# Substitutions at a nanobody's interface with a bacterial EthD domain-containing protein

The target, an EthD domain-containing protein: MIKISFLYPHSKGGKFDMDYYLQRHMPRAIALFGAHPGYRGVAVERGLGAGAPGSDPAFTVMCHFLFESVPDFVAAAKAAGNELQLDIPNYTDAVPVVQISEVLTIG

The starting nanobody (VHH): EVQLVESGGGLVQPGGSLTLSCAASGFTIDDYNMAWYRQAPGKKRELVAFIDDGDDTNYMDSVKGRFTISRDNAKNSVYLQMNSLRAEDTAVYYCAALDFIWTIKSWGQGTLVTVSS

Modelled complex:
Amino acid sequence: MIKISFLYPHSKGGKFDMDYYLQRHMPRAIALFGAHPGYRGVAVERGLGAGAPGSDPAFTVMCHFLFESVPDFVAAAKAAGNELQLDIPNYTDAVPVVQISEVLTIG
Amino acid sequence: EVQLVESGGGLVQPGGSLTLSCAASGFTIDDYNMAWYRQAPGKKRELVAFIDDGDDTNYMDSVKGRFTISRDNAKNSVYLQMNSLRAEDTAVYYCAALDFIWTIKSWGQGTLVTVSS
């Protein structure tokens, strides 16, 4: 099982429209990726802090997709086309950091 | 060697216009999504405008109606037409090529735009 993380860096004065993201962007992303048989789920997370009390989070928002394999994700991303990338300016001005990880342990 | 080179920046008064250009070498832009980003002093780089490999576009809210991104695959180039410039548009502008999994293949070195009275 693999995880694809879209990490939206925190910045002062940065924009992230959480309502648009949760009500418009993410339902569409789930519909497009969820049509693929290798899709396993998604978690969307609001950053609360970096660890020190009162500190700004490193990422304002994180989105983690789960797929059976990297080829499954690549096929799903190809099938989704450009729609999800074109939508980014509608909810954020951040440059997302993308990481693909192998899930080794689930507690 | 993959390169993106931005040009066309300069000093302009509020309300003025500039056209930025981004020339690619070492690869062809045909199959890539392209974007303009900007970085103001003391701020993180932010997405300004996006154009996909099929010429569909989108923009951050603060530049909609003022900026136009375009691509010319025959010239291997991307452009940003900036109209009605404001002081808050002052930044270094960067061109980027993105693959279909949202990762940046290449950044340019940037071109400075200063909007000042």
């Amino acid at each position: 099982m693999i995880k694809i993380s879209f990490l939206y860096p925190h910045s002062k004065g940065g924009k992230f429209d959480m309502d648009y993201y949760l009500q418009r962007h993410m339902p569409r992303a789930i519909a497009l990726f969820g049509a693929h048989p290798g899709y396993r789920g998604v978690a969307v997370e609001r950053g609360l802090g970096a660890g020190a009390p009162g500190s700004d989070p490193a990422f304002t928002v994180m989105c983690h997709f789960l797929f059976e394999s990297v080829p499954d994700f690549v096929a799903a991303a190809k099938a989704a086309g450009n729609e999800l990338q074109l939508d980014i300016p509608n909810y954020t001005d951040a440059v997302p950091v993308v990481q693909i990880s192998e899930v080794l342990t689930i507690g | 060697e993959v390169q993106l080179v931005e040009s066309g920046g300069g000093l302009v008064q509020p309300g003025g216009s500039l056209t930025l250009s981004c020339a690619a070498s070492g690869f062809t832009i045909d199959d890539y999504n392209m974007a303009w980003y900007r970085q103001a002093p003391g701020k993180k780089r932010e997405l300004v405008a996006f154009i996909d490999d099929g010429d569909d576009t989108n923009y951050m809210d603060s530049v909609k109606g003022r900026f136009t991104i375009s691509r010319d695959n025959a010239k291997n180039s991307v452009y940003l037409q900036m109209n009605s410039l404001r002081a808050e548009d002052t930044a270094v502008y960067y061109c980027a090529a993105l693959d279909f999994i949202w990762t940046i293949k290449s950044w340019g070195q940037g071109t400075l735009v200063t909007v000042s009275s």

The site is largely a helical stretch of the target, from Phe73 to Asn90, along with loop residues such as Asp93 and Val95 and strand residues Phe6, Val98 and Ile100. The nanobody meets it with its CDR loops and part of its framework. Numbering is sequential along each chain and follows no antibody scheme.

The structures and the changes in binding are all computed, with nothing measured. Each variant is built on the best design so far, called the template, and compared with it.

## CDR3 and the contacts around target Asn82 and Gln85

W102F changes a CDR3 tryptophan that rests against target Phe6, Leu84, Gln85 and Ile88. It is predicted to impair binding, so the starting design remains the template. The variant has no reliable placement, but a smaller ring may fill the space less well while still needing room for a rigid aromatic group.

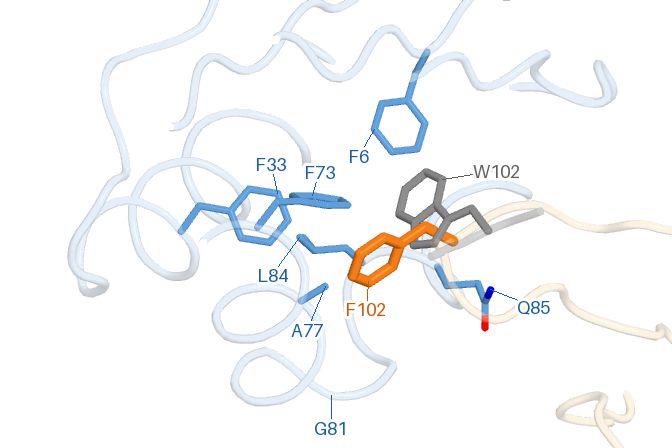
W102F near target Phe6, Leu84 and Gln85, with the old side chain in gray, the new one in orange and target residues in blue. Here and below, any dashes link polar atoms that lie close in one sampled model; the text counts only contacts that most of the models share.

N33S alters a CDR1 asparagine that hydrogen-bonds to target Asn82 and Gln85, while I104V trims a CDR3 residue that grazes target Val95. Together they are predicted to impair binding severely, and neither is kept. The complex is too uncertain to inspect, though serine may be too short to reach the target's amides.

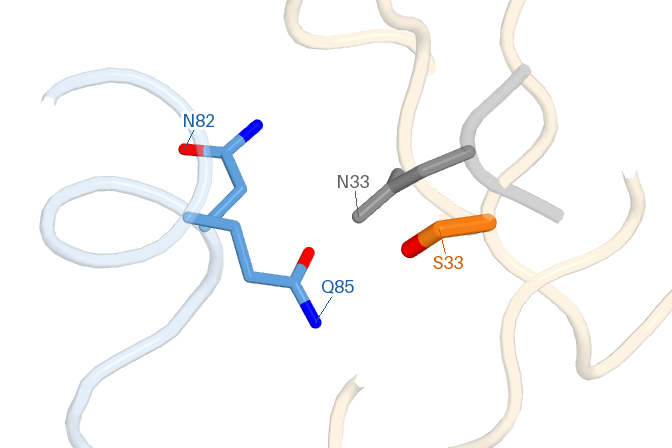
N33S beside target Asn82 and Gln85.

D52T replaces a CDR2 aspartate that hydrogen-bonds to target Asn82 and lies against it and Leu86. It comes with W102G, which removes the ring touching target Phe6, Leu84, Gln85 and Ile88. The pair is predicted to improve binding greatly, and this variant becomes the template.

Thr52 keeps the packing but loses the hydrogen bond, and Gly102 only brushes target Gln85 and Val98. Elsewhere, binder Asn58 gains contact with target Leu86, binder Ile101 with target Val98, and binder Ile104 with target Val95, while binder Leu47 loses target Ile88. Glycine may let CDR3 settle in a way neither aromatic residue allows, although this variant cannot separate the two substitutions.

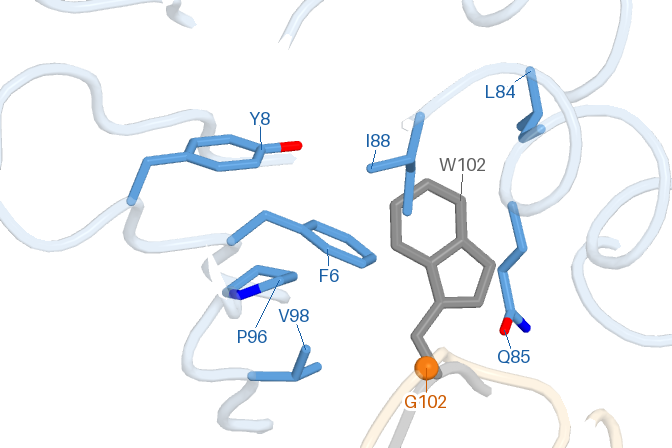
W102G among target Phe6, Leu84, Gln85, Ile88 and Val98.

## CDR2 and its neighbors along the helical stretch

N58L replaces a CDR2 asparagine that hydrogen-bonds to target Asn90 and the Leu86 backbone while nestling against Leu86 and Pro89. The model predicts much weaker binding, and the template stands. No dependable structure emerges, but leucine is similar in size and cannot make those hydrogen bonds, which suggests that the amide matters.

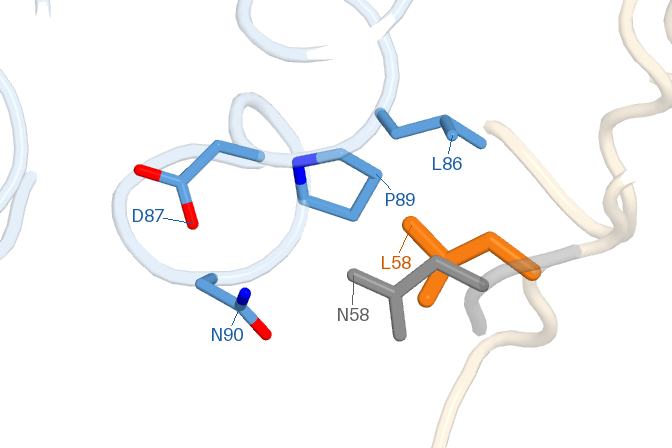
N58L near target Leu86, Pro89 and Asn90.

N33F and D53R change two binder residues that hydrogen-bond to target Asn82, the first also to Gln85. This combination is predicted to impair binding sharply and is dropped. Its placement is uncertain, but the larger side chains could crowd a patch that suits short polar groups.

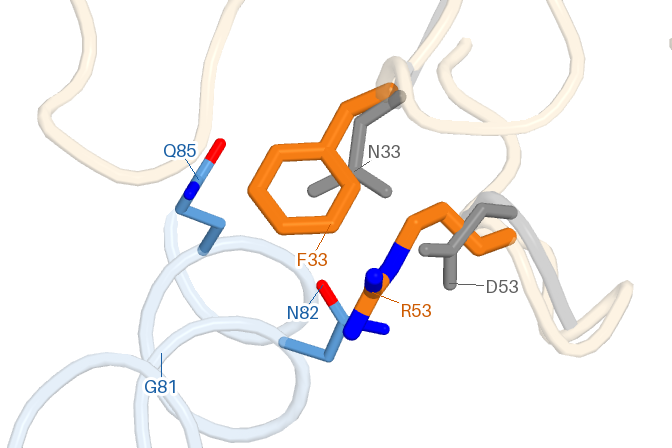
N33F and D53R laid onto the template's pose, near target Gly81, Asn82 and Gln85.

D53N neutralizes the aspartate bonded to target Asn82, and Y59S shrinks a CDR2 tyrosine that skims target Pro89. Binding is predicted to improve, so both enter the template. Asn53 keeps the hydrogen bond, and Ser59 remains marginal. The contacts do not explain the gain, though an amide can both donate and accept hydrogen bonds and is cheaper to bury than a carboxylate.

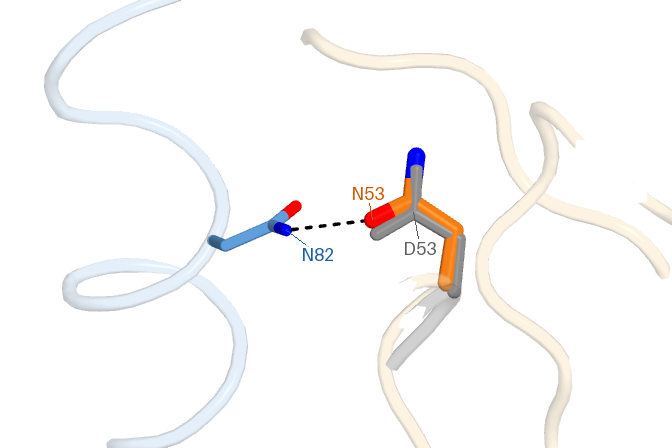
D53N beside target Asn82.

N53D puts the charge back on the residue bonded to target Asn82, leaving binder Ser59 in place. It is predicted to impair binding heavily, so Asn53 stays. Aspartate still makes the hydrogen bond, suggesting that the charge itself is costly. This points to D53N, more than Y59S, as the source of the previous gain.

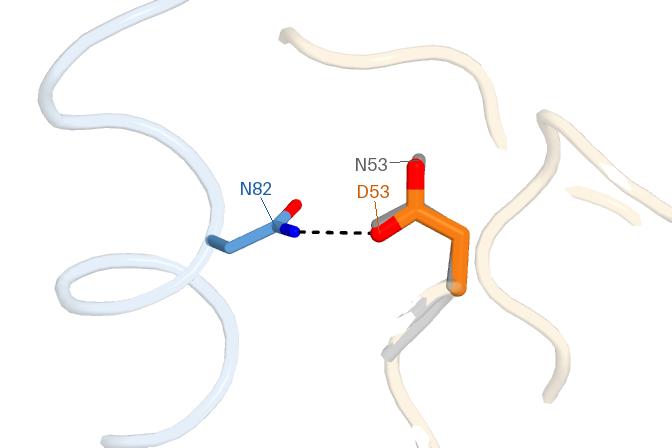
N53D beside target Asn82.

## The CDR3 tip and the CDR2 face

N53T changes that same partner of target Asn82. Alongside it, F100P replaces a CDR3 phenylalanine whose ring lies on target Val74, Ala77 and Lys78 and whose backbone hydrogen-bonds to Gln85. Predicted binding falls steeply, and the variant is set aside with no trustworthy structure. Proline lacks the aromatic surface and restricts the backbone, so it could disturb both interactions.

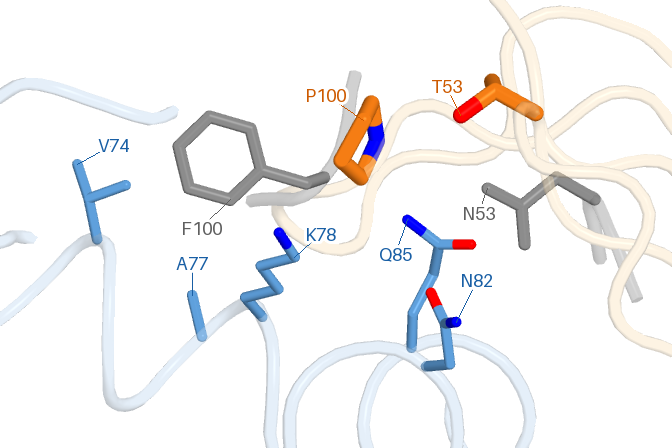
F100P and N53T with target Val74, Ala77, Lys78, Asn82 and Gln85.

G102W restores tryptophan where glycine lightly touches target Gln85 and Val98. This is predicted to impair binding greatly, and Gly102 is retained. The new contacts are uncertain, but the single substitution shows that glycine is favored in this template, perhaps because the loop needs its flexibility or lack of bulk.

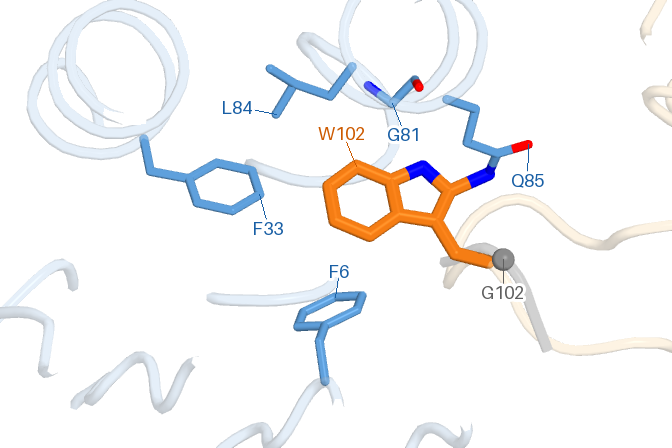
G102W near target Phe6, Gly81, Leu84 and Gln85.

Combining N53D with F100P alters the amide bonded to target Asn82 and the ring covering target Val74, Ala77 and Lys78. The result is a large predicted impairment, with no credible placement, and the template is unchanged. Since N53D was very costly alone, this says little about proline.

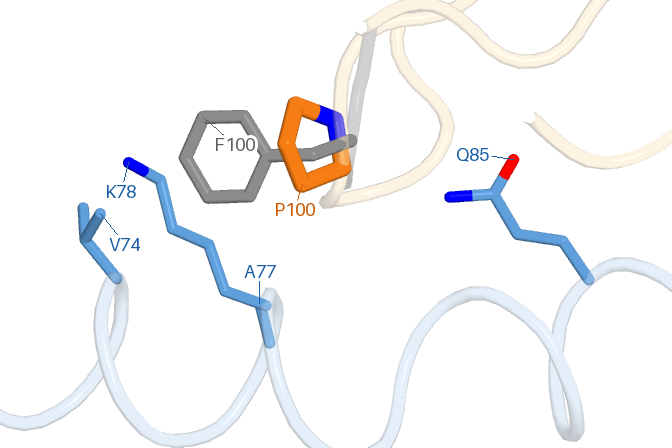
F100P near target Val74, Ala77, Lys78 and Gln85.

N58Y replaces the asparagine bonded to target Asn90 and the Leu86 backbone, while I104M changes the isoleucine now resting on target Val95. The two are predicted to impair binding strongly and are discarded. The binding geometry is unresolved, but tyrosine is probably too long to reproduce asparagine's hydrogen bonds. Methionine's share is unknown.

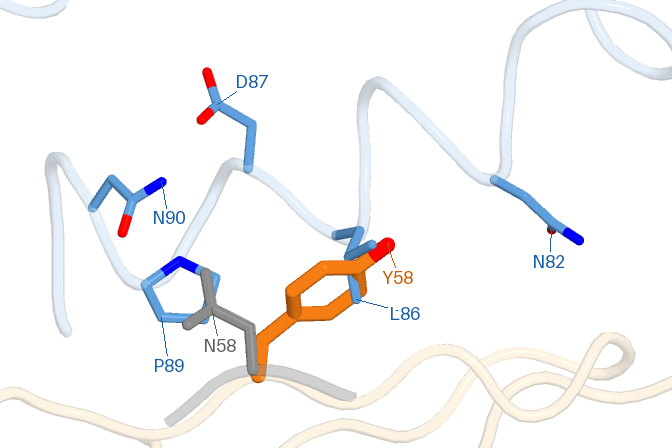
N58Y laid onto the template's pose, near target Leu86, Pro89 and Asn90.

F50R swaps out a CDR2 ring lying against target Gln85 and Leu86, and I101A shortens a CDR3 side chain touching target Phe73, Val98 and Ile100. Binding is predicted to be badly impaired, so neither carries forward. The model cannot place this variant with confidence. Both substitutions take away hydrophobic surface, and arginine may also bring a charge against the target's leucine.

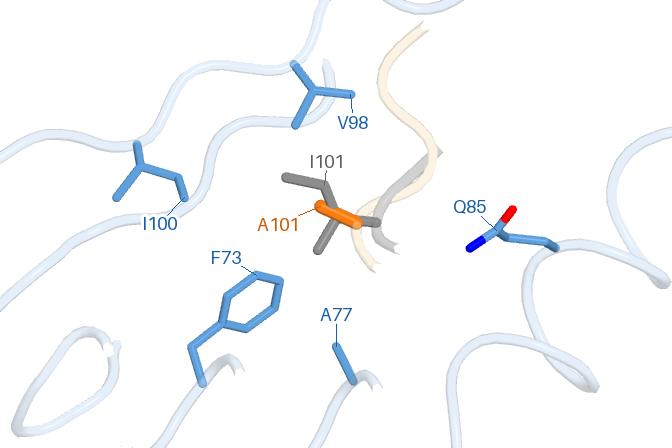
I101A near target Phe73, Val98 and Ile100.

## The base of CDR3 and the patch around target Pro89

L98I exchanges leucine for its isomer at a CDR3 position that scarcely reaches target Gln85. It is predicted to improve binding and joins the template. Ile98 makes the same faint contact, and binder Ile101 loses its packing against target Val98, so the contacts offer no explanation. A side chain branched closer to the backbone might steady the base of the loop.

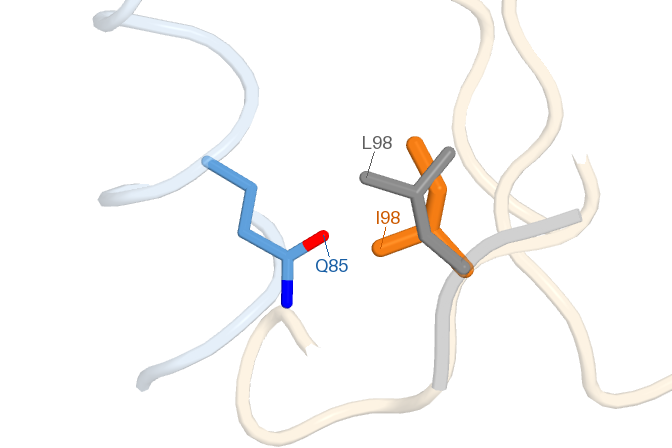
L98I beside target Gln85.

N58K puts a long, charged side chain in place of the asparagine that engages target Leu86, Pro89 and Asn90. Predicted binding is far weaker, and the template keeps Asn58. Lysine still touches target Pro89 and bonds to Asn90, but loses the packing and backbone hydrogen bond at Leu86, perhaps because it overshoots. Binder Ile101 gains contact with target Val98 and Ile100, while framework Lys44 and Glu46 lose target Ser11 and Asp93, respectively, suggesting a shift in how the nanobody sits.

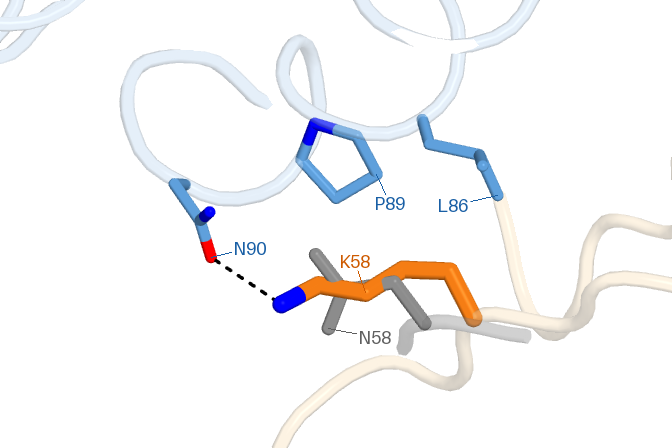
N58K with target Leu86, Pro89 and Asn90.

N58Q lengthens the amide bonded to target Leu86 and Asn90, and S59R enlarges the serine at the edge of target Pro89. This pair is predicted to impair binding severely and is not adopted. Gln58 lies against target Leu86 and Pro89 without the hydrogen bonds, Arg59 stays peripheral, and binder Met60 loses contact with target Thr92. An extra methylene plausibly misplaces the amide, though arginine may contribute.

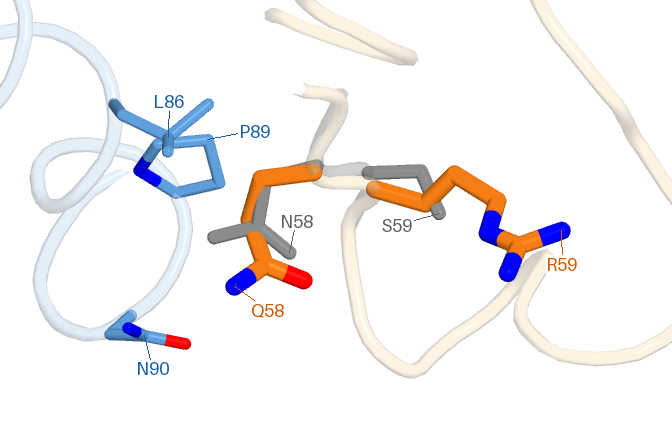
N58Q and S59R near target Leu86, Pro89 and Asn90.

## The loops facing target Asn82, Gln85 and Leu86

N33T changes the asparagine bonded to target Asn82 and Gln85, and F100V replaces the ring on target Val74, Ala77 and Lys78. A large loss of binding is predicted, and the template stays. With no reliable structure, the likely reasons are chemical: threonine lacks the amide, and valine covers less of the helix.

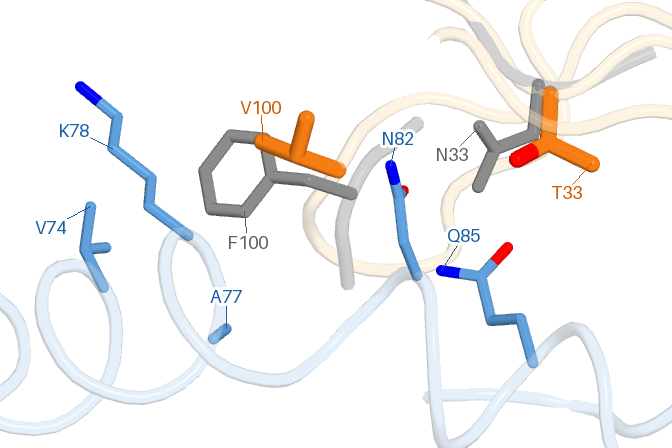
F100V and N33T laid onto the template's pose, near target Val74, Ala77, Lys78, Asn82 and Gln85.

N53R replaces the CDR2 amide bonded to target Asn82, while D99G changes a CDR3 residue whose backbone bonds to target Gln85. They are predicted to impair binding greatly and are left out. The arrangement is uncertain, but arginine may be too large here, and glycine could loosen a stretch of backbone that needs to hold its shape.

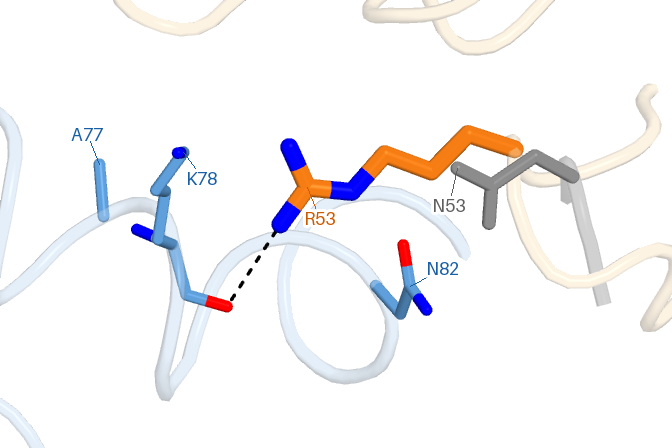
N53R near target Ala77, Lys78 and Asn82.

T57I makes a CDR2 position more hydrophobic where threonine only just meets target Leu86. It is predicted to impair binding strongly, so Thr57 remains. Isoleucine makes the same slight contact, leaving the result unexplained, though the hydroxyl might help shape CDR2.

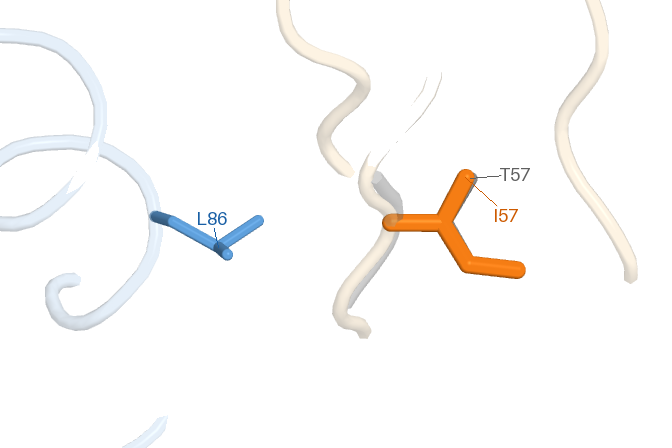
T57I beside target Leu86.

## The whole interface

The best design carries D52T, D53N, Y59S, L98I and W102G, and is predicted to bind far better than the start.

Its sequence: EVQLVESGGGLVQPGGSLTLSCAASGFTIDDYNMAWYRQAPGKKRELVAFITNGDDTNSMDSVKGRFTISRDNAKNSVYLQMNSLRAEDTAVYYCAAIDFIGTIKSWGQGTLVTVSS

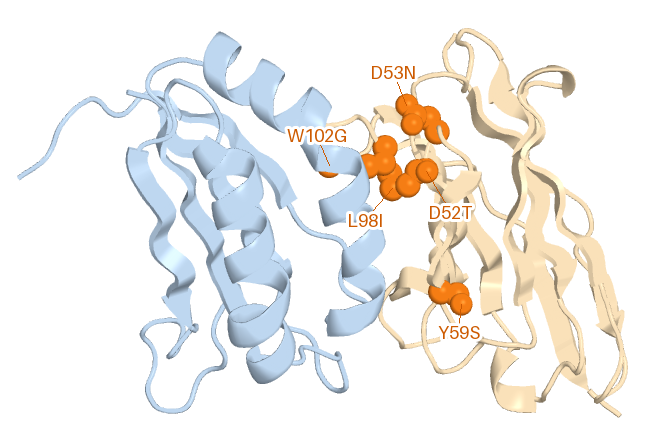
The final complex, with the target in pale blue, the binder in pale orange and the side chains that differ from the start as orange spheres.

The predictions favor short, neutral amides facing the target's polar helical patch: binder Asn33 against target Asn82 and Gln85, Asn53 against Asn82, and Asn58 against Asn90 and the Leu86 backbone. Single substitutions support Asn53 and Asn58, whereas Asn33 was only changed alongside other positions.

Around these, the favored design has hydrophobic side chains, with binder Phe50 on target Gln85 and Leu86, binder Phe100 on target Val74, Ala77 and Lys78, and binder Ile101 on target Phe73. That evidence also comes from paired substitutions. Framework contacts with target Asp93 and Val95 extend the interface but were never varied.

The predictions also prefer binder Gly102, Ile98 and Thr57, which hardly touch the target and may act through loop shape. They argue against charge at binder position 53, a longer or nonpolar side chain at 58, an aromatic ring at 102, and stripping hydrophobic surface from 50, 100 and 101.